Mutating a nanobody against dihydroneopterin aldolase

The target, dihydroneopterin aldolase from Betaproteobacteria: MDIIFLKEFRIKTLIGIYPWERKIPQTIELNIEIALPSRQAGMSDRIEDALDYSQVVHRINAILDQQHFSLLEALTENIAQMILIEFDSPWVKISAAKLDVIPGVKQLGICIERSQS

The starting binder, a 119-residue nanobody: QWQLVESGGGLVQAGGSLRLSCTASGFFLGDYYTGWYRQTAGNEREWVAFINPKGRLRYADSVKGRFTISRDNAKNTVYLQMNSLKPEDTAVYYCATKVKSYRGLKTYWGQGTPVTVSS

Backbone model:
Amino acid sequence: MDIIFLKEFRIKTLIGIYPWERKIPQTIELNIEIALPSRQAGMSDRIEDALDYSQVVHRINAILDQQHFSLLEALTENIAQMILIEFDSPWVKISAAKLDVIPGVKQLGICIERSQS
Amino acid sequence: QWQLVESGGGLVQAGGSLRLSCTASGFFLGDYYTGWYRQTAGNEREWVAFINPKGRLRYADSVKGRFTISRDNAKNTVYLQMNSLKPEDTAVYYCATKVKSYRGLKTYWGQGTPVTVSS
């Protein structure tokens, strides 16, 4: 199964439960692995896959512009479900991390793995 | 797998009110255009109201001022508050979500909830 990946995708967004987190955007880093659709007849038609993952980036930016999440878990789940449904992907793995938010900890985040139900 | 489930339909007298609900599972309504269509026997489905991800509301002229659409993202639910109901509002009301996939635009439909407005 072929995997498209987006590594070290950094975005500024409002994220967290504390009052300052609702006012000041924080940089998060996403690492995303997306399984391509399992369609033998459509494999040659996936020459447009480069356009598909530019659309993944576009859609993630749109979601984070339109909604503000309190929990990394909720942010990550929303993005995972968007990828599964909009890109007809059978499987996705996403990590989302805040950078340098605790002394001595470079990244604090979550990693989830989801499949088509 | 995705699902849209409508509720809140029923029989109401003209001038009355009903509130329809549509709850999604398997995807998040706040990411898409979501709203309501209605259908009378022998006719095409007619759009009624939509809400987009940014919260912009749109209404068909026939319901403007009487119907209000809203969304609760925490409950993954869209509502249609129908006031000042008329017999011509009698229809089956369908929840719909429009999803643009790599295969094109796809509309996901609920099963529908019947509304009857008696004179």
């Amino acid at each position: 199964m072929d995997i498209i990946f987006l590594k070290e995708f950094r975005i500024k967004t409002l994220i967290g439960i504390y009052p300052w987190e609702r006012k000041i955007p924080q940089t998060i880093e996403l690492n995303i692995e997306i399984a391509l659709p399992s369609r033998q007849a459509g494999m040659s038609d996936r020459i447009e896959d480069a356009l598909d993952y530019s659309q993944v980036v576009h859609r993630i930016n749109a979601i984070l512009d339109q909604q503000h999440f309190s929990l990394l878990e909720a942010l990550t789940e929303n993005i995972a479900q968007m990828i599964l449904i909009e890109f007809d992907s059978p499987w996705v793995k996403i990590s989302a991390a805040k950078l340098d938010v605790i002394p001595g900890v470079k990244q604090l985040g979550i990693c989830i793995e989801r499949s088509q139900s | 797998q995705w699902q849209l489930v409508e509720s809140g339909g029923g029989l109401v007298q003209a001038g009355g009110s009903l509130r329809l609900s549509c709850t999604a599972s398997g995807f998040f309504l706040g990411d898409y255009y979501t709203g309501w269509y209605r259908q009378t026997a022998g006719n095409e489905r007619e759009w009624v109201a939509f809400i987009n991800p940014k919260g912009r509301l749109r209404y068909a002229d026939s319901v403007k001022g009487r119907f209000t659409i809203s969304r609760d993202n925490a409950k993954n639910t869209v509502y249609l508050q129908m006031n000042s109901l008329k017999p011509e509002d009698t229809a089956v009301y369908y929840c719909a979500t429009k999803v643009k996939s790599y295969r094109g635009l796809k509309t996901y439909w609920g099963q529908g909830t019947p509304v009857t407005v008696s004179s």

The site is largely helical, mixing the target's hydrophobic I63, I85 and F87 with the amides Q66, Q67, N78 and Q81 and the acids E77, E86 and D88. The nanobody meets it through its three binding loops, CDR1 to CDR3. Numbering runs sequentially along each chain and follows no antibody scheme.

All structures and binding outcomes here are computer predictions, not measurements. Each design is made from, and compared with, the best so far, called the incumbent.

1. Do Y32M and K100N make the nanobody bind better? Y32 in CDR1 packs against and hydrogen-bonds to target E86, which K100 in CDR3 only grazes. No, predicted binding is worse. The variant has no reliable pose. Methionine lacks the hydroxyl that suits a carboxylate, a plausible cost, but either mutation could be responsible.

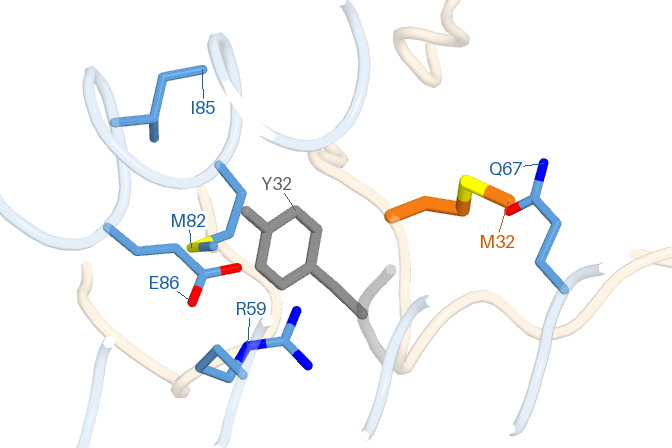
Y32M is shown with target R59, Q67, M82, I85 and E86, with the old side chain gray, the new one orange and target residues blue. Only one of the repeated predictions is pictured each time, with dashes for its possible hydrogen bonds; the text follows the consensus of the predictions, so the two can differ.

2. How do F28Y and P53L affect the favourability of binding? F28 in CDR1 rests against target E77, N78 and Q81, while P53 in CDR2 brushes target Q66. Computed favourability goes down, and the binder's placement is uncertain. The added hydroxyl may fit poorly against the helix, or losing proline may loosen CDR2.

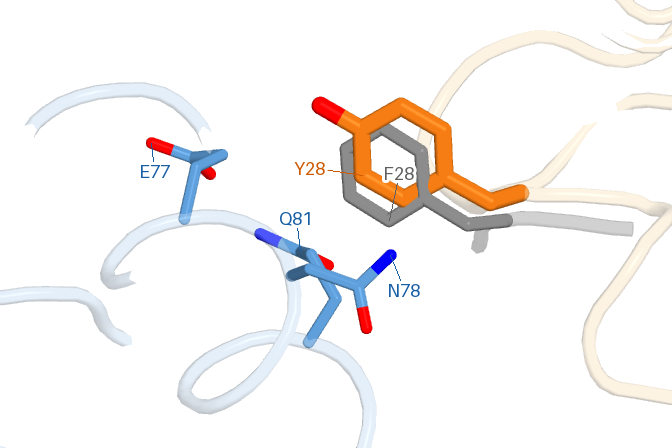
F28Y is shown with target E77, N78 and Q81.

3. Would a variant with G30E and S101G bind better or worse than the incumbent? G30 in CDR1 just reaches target Q67, and S101 in CDR3 sits against target E86. Worse; predicted binding drops. No dependable pose emerges. Glutamate adds bulk and negative charge near an acid-rich site, while glycine removes a contacting side chain, and either might hurt.

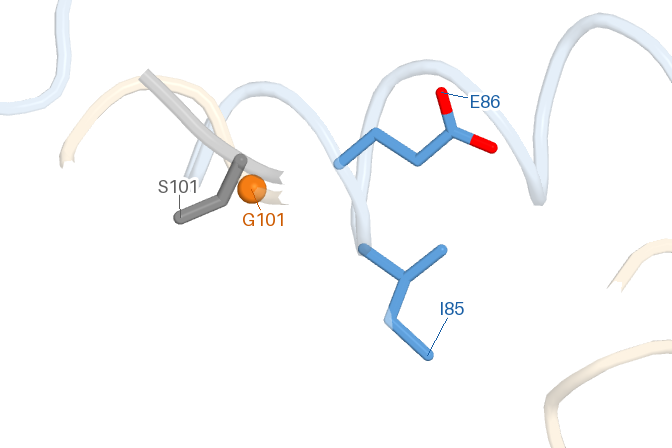
S101G is shown with target I85 and E86.

4. Would you expect Y32R and Y102R to help the binder engage? Y32 hydrogen-bonds to target E86. Y102 in CDR3 makes a backbone-to-backbone hydrogen bond with that same residue and lies against target F87 and D88. No, they are predicted to hinder engagement. The new contacts are unresolved, but the result suggests that positive charge near the target's acids cannot replace the fit of both tyrosines.

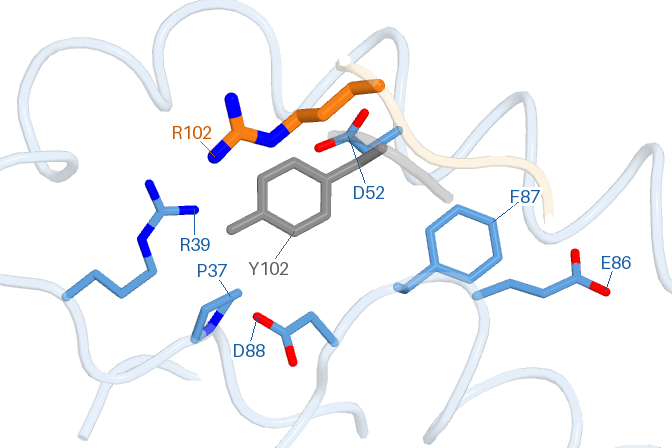
Y102R is laid onto the earlier pose, near target P37, E86, F87 and D88.

5. Do Y32N and K100Y improve binding? Y32 holds target E86 through packing and a hydrogen bond, whereas K100 hardly meets it. No, the design is predicted to bind worse, and it cannot be placed with confidence. Asparagine may be too short to stand in for tyrosine, though the new ring at position 100 could also contribute.

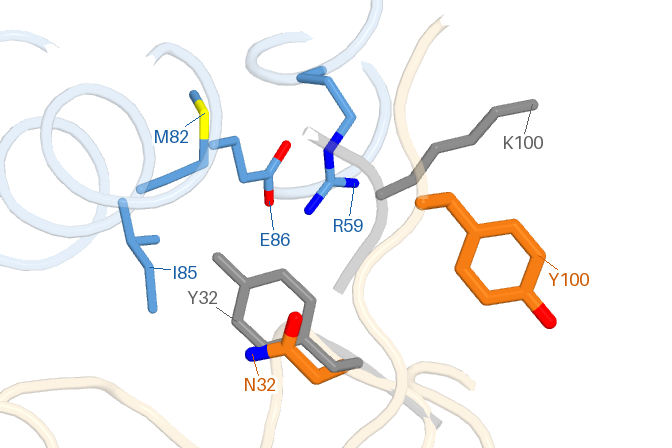
K100Y and Y32N are laid onto the earlier pose, near target R59, M82, I85 and E86.

6. What does F28H do to the favourability of binding? The phenylalanine ring lies across target E77, N78 and Q81. Predicted favourability falls. There is no trustworthy pose, but this single mutation ties the loss to position 28. Even polar side chains offer carbon surfaces for packing, and the smaller, more polar histidine probably covers them less well.

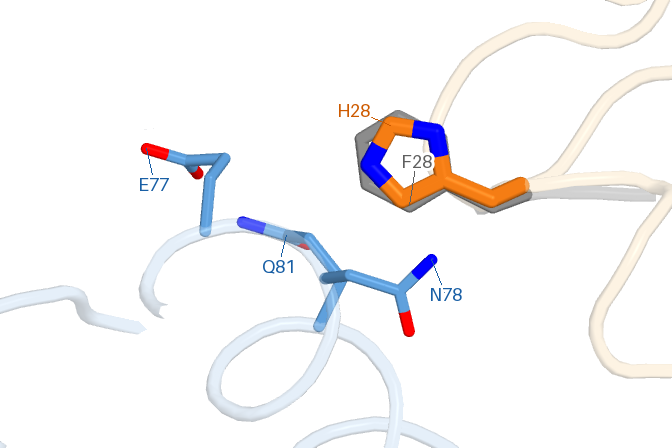
F28H is laid onto the earlier pose, near target E77, N78 and Q81.

7. Does a K100R variant bind better or worse than the incumbent? K100 makes only glancing contact with target E86. Worse; modelled binding drops, and the pose is uncertain. Arginine keeps the positive charge in a broader group, and lysine's marginal contact does not explain the loss.

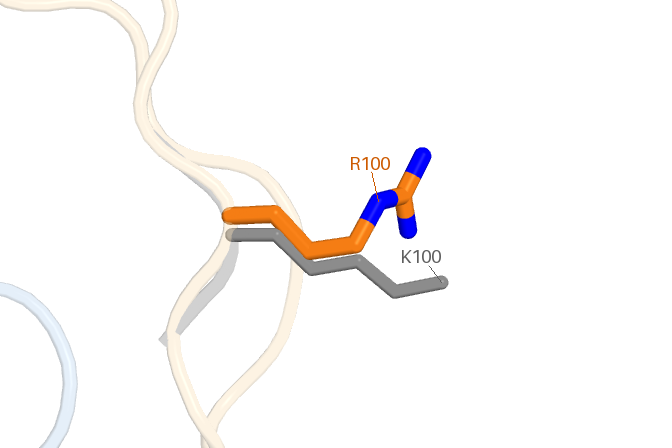
K100R is shown with no target residue close enough to draw.

8. Should Y102P help the binder engage? Y102 pairs its backbone with that of target E86 and leans on target F87 and D88. No, it is expected to hinder engagement. No clear pose results. Proline removes the aromatic ring, lacks a backbone NH and restricts the loop's shape, any of which could disturb this pairing.

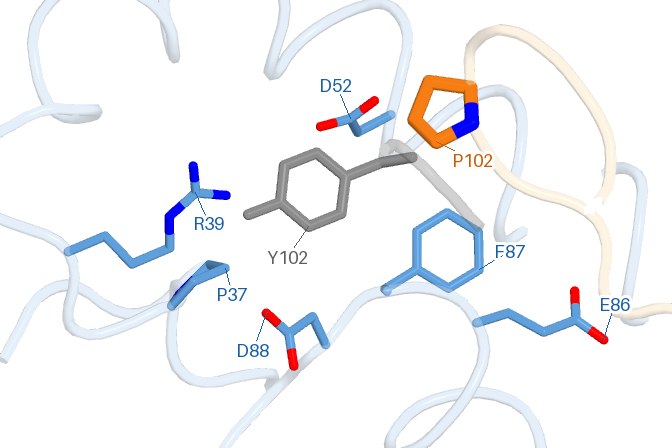
Y102P is laid onto the earlier pose, near target P37, E86, F87 and D88.

9. Do F27Y and R103E make the nanobody bind better? F27 in CDR1 touches target I85, and R103 in CDR3 forms a salt bridge with target D88. No, predicted binding is worse, with no reliable placement. Reversing the charge probably turns attraction into repulsion, but its effect cannot be separated from that of the new hydroxyl at position 27.

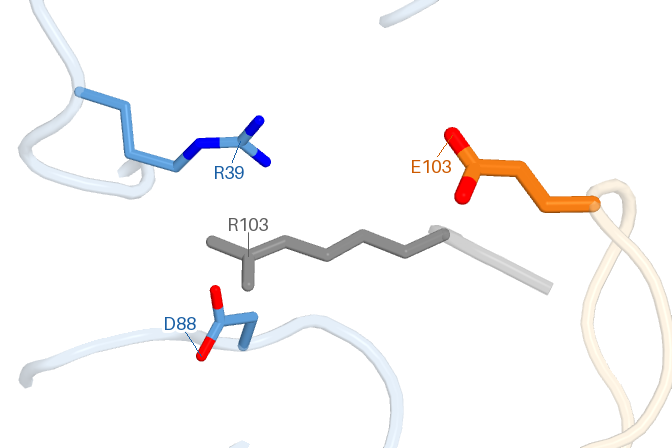
R103E is laid onto the earlier pose, near target R39 and D88.

10. How does the favourability of binding respond to Y32M and Y108F? Y32 hydrogen-bonds to target E86, and Y108 in CDR3 rests on target I85. It goes down in the prediction, and the contacts cannot be assigned. Both mutations remove a hydroxyl. Every replacement of Y32 so far accompanies a loss, which suggests its bond matters, although none is made alone.

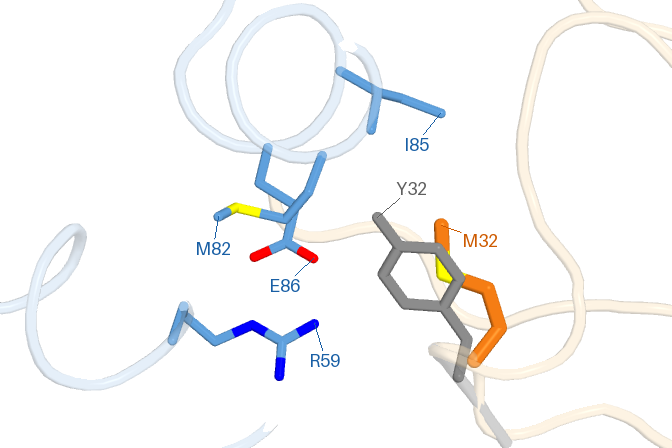
Y32M is laid onto the earlier pose, near target R59, M82, I85 and E86.

11. Would D31N with K100R bind better or worse than the incumbent? D31 in CDR1 packs against target I63 and hydrogen-bonds to target Q67 and N78, while K100 skims target E86. Far better; predicted binding improves greatly, and this design replaces the starting one as incumbent. N31 and R100 keep their predecessors' contacts. Since K100R alone fares worse, the gain points to D31N, at least alongside R100. A neutral amide may be easier to bury beside isoleucine than a charged carboxylate, and it can donate hydrogen bonds as well as accept them.

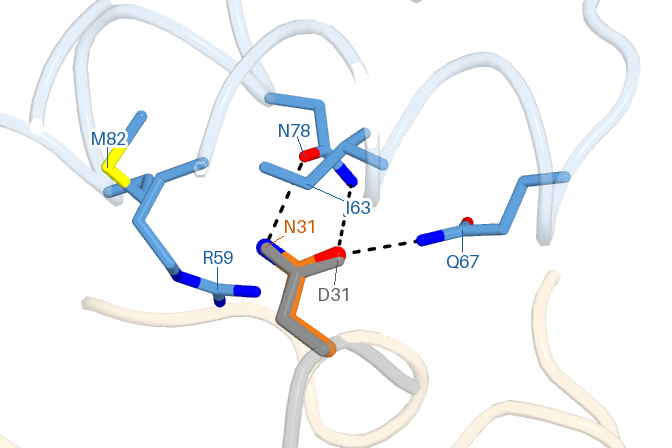
D31N is shown with target R59, I63, Q67, N78 and M82.

12. Would you expect Y102P to help this new incumbent engage? Here Y102 has its backbone bond to target E86 and packs against target F87. No, it is predicted to hinder engagement severely. P102 still touches target F87, but the backbone bond disappears, and the binder's neighbouring S101 loses contact with target E86. Proline seems to disrupt this stretch of CDR3, consistent with design 8.

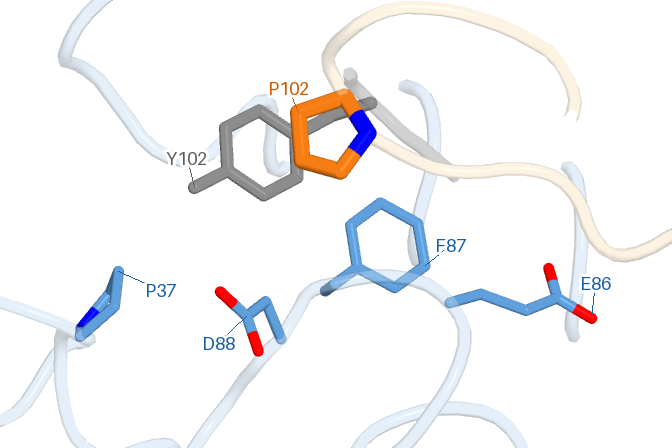
Y102P is shown with target P37, E86, F87 and D88.

13. Does K54F improve binding? In the incumbent, K54 in CDR2 forms a salt bridge with target D65 and lies against target Q66. No, predicted binding is far worse. F54 keeps the packing but cannot make the salt bridge. A flexible, charged side chain probably suits this polar patch better than a hydrophobic ring does.

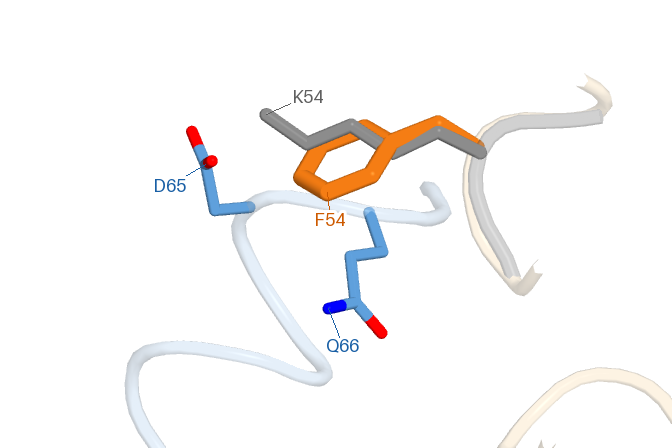
K54F is shown with target D65 and Q66.

14. How is the favourability of binding affected by G30S? G30 has only a faint contact with target Q67. Computed favourability goes up, and this design becomes the incumbent, carrying D31N and K100R with it. S30 now hydrogen-bonds to target Q67. The likely benefit is an added polar contact for very little bulk and no charge, unlike the glutamate of design 3.

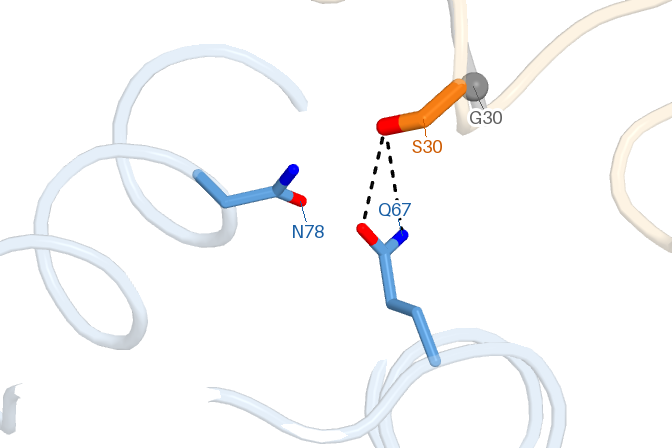
G30S is shown with target Q67 and N78.

15. Would an N52S variant bind better or worse than the incumbent? N52 in CDR2 has no consistent contact with the target. Neither; predicted binding is about the same, and the incumbent keeps N52. Serine finds no lasting partner either, which probably explains why this small polar exchange matters little.

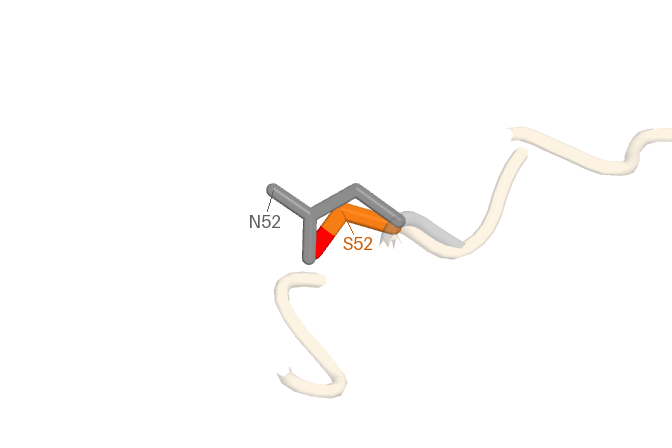
N52S is shown with no target residue close enough to draw.

16. Should K54G and Y102P help the binder engage? In this incumbent K54 packs against target Q66, without the salt bridge, while Y102 bonds to the backbone of target E86 and touches target F87. No, they are expected to hinder engagement greatly. No dependable pose is found. Y102P is already unfavourable alone in earlier designs, so the cost of K54G, if any, is unknown.

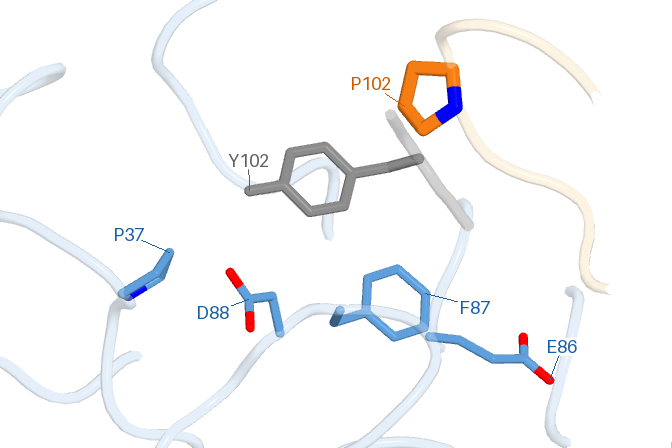
Y102P is laid onto the earlier pose, near target P37, E86, F87 and D88.

17. Does L29I make the nanobody bind better? L29 lies in CDR1 but makes no persistent target contact. No, predicted binding is worse, and the incumbent stays. I29 makes none either, so contacts do not explain the result. Isoleucine branches closer to the backbone and might shift the loop.

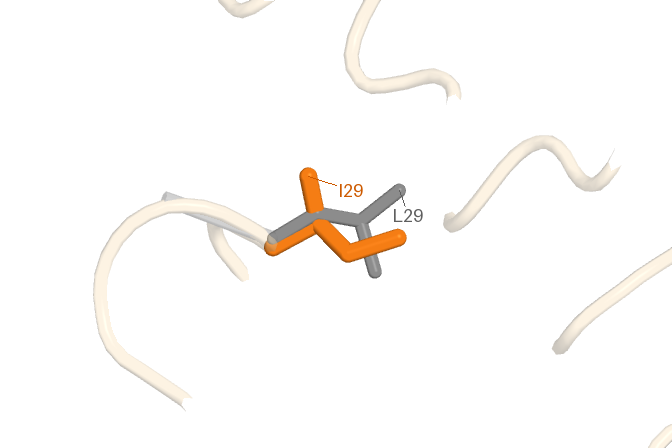
L29I is shown with no target residue close enough to draw.

The best overall is design 14, which carries G30S, D31N and K100R: QWQLVESGGGLVQAGGSLRLSCTASGFFLSNYYTGWYRQTAGNEREWVAFINPKGRLRYADSVKGRFTISRDNAKNTVYLQMNSLKPEDTAVYYCATKVRSYRGLKTYWGQGTPVTVSS

It is predicted to bind far better than the starting nanobody, with moderate confidence in its modelled interface.

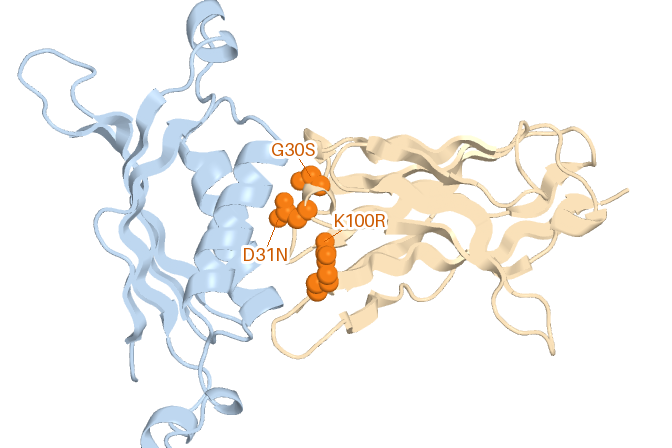
The whole final complex is shown with the target pale blue, the binder pale orange and the side chains that differ from the start as orange spheres.

For this target, the predictions favor small, neutral hydrogen-bonding residues at binder positions 30 and 31. Serine at 30 reaches target Q67, while asparagine at 31 bonds to target Q67 and N78 and packs against target I63. Aromatic residues flank them. Phenylalanine at 28 covers target E77, N78 and Q81, and tyrosine at 32 bonds to target E86, though the case for that tyrosine rests on paired mutations.

Target I85 gathers hydrophobic contacts from the binder's F27, V99, Y108 and framework W2, whose individual contributions are untested. In CDR3, the predictions favor keeping S101 against target E86, Y102 with its backbone bond to target E86 and its packing on target F87, and the positive R103 opposite target D88. In CDR2, they prefer lysine to phenylalanine at 54, beside target D65 and Q66. The binder's R100 is carried along with no evidence of a benefit of its own.

The clearest things to avoid, by these predictions, are proline at 102 and phenylalanine at 54, followed by histidine at 28 and isoleucine at 29. Replacing the binder's Y32 or putting an acid at 103 also looks unfavourable, with less certainty.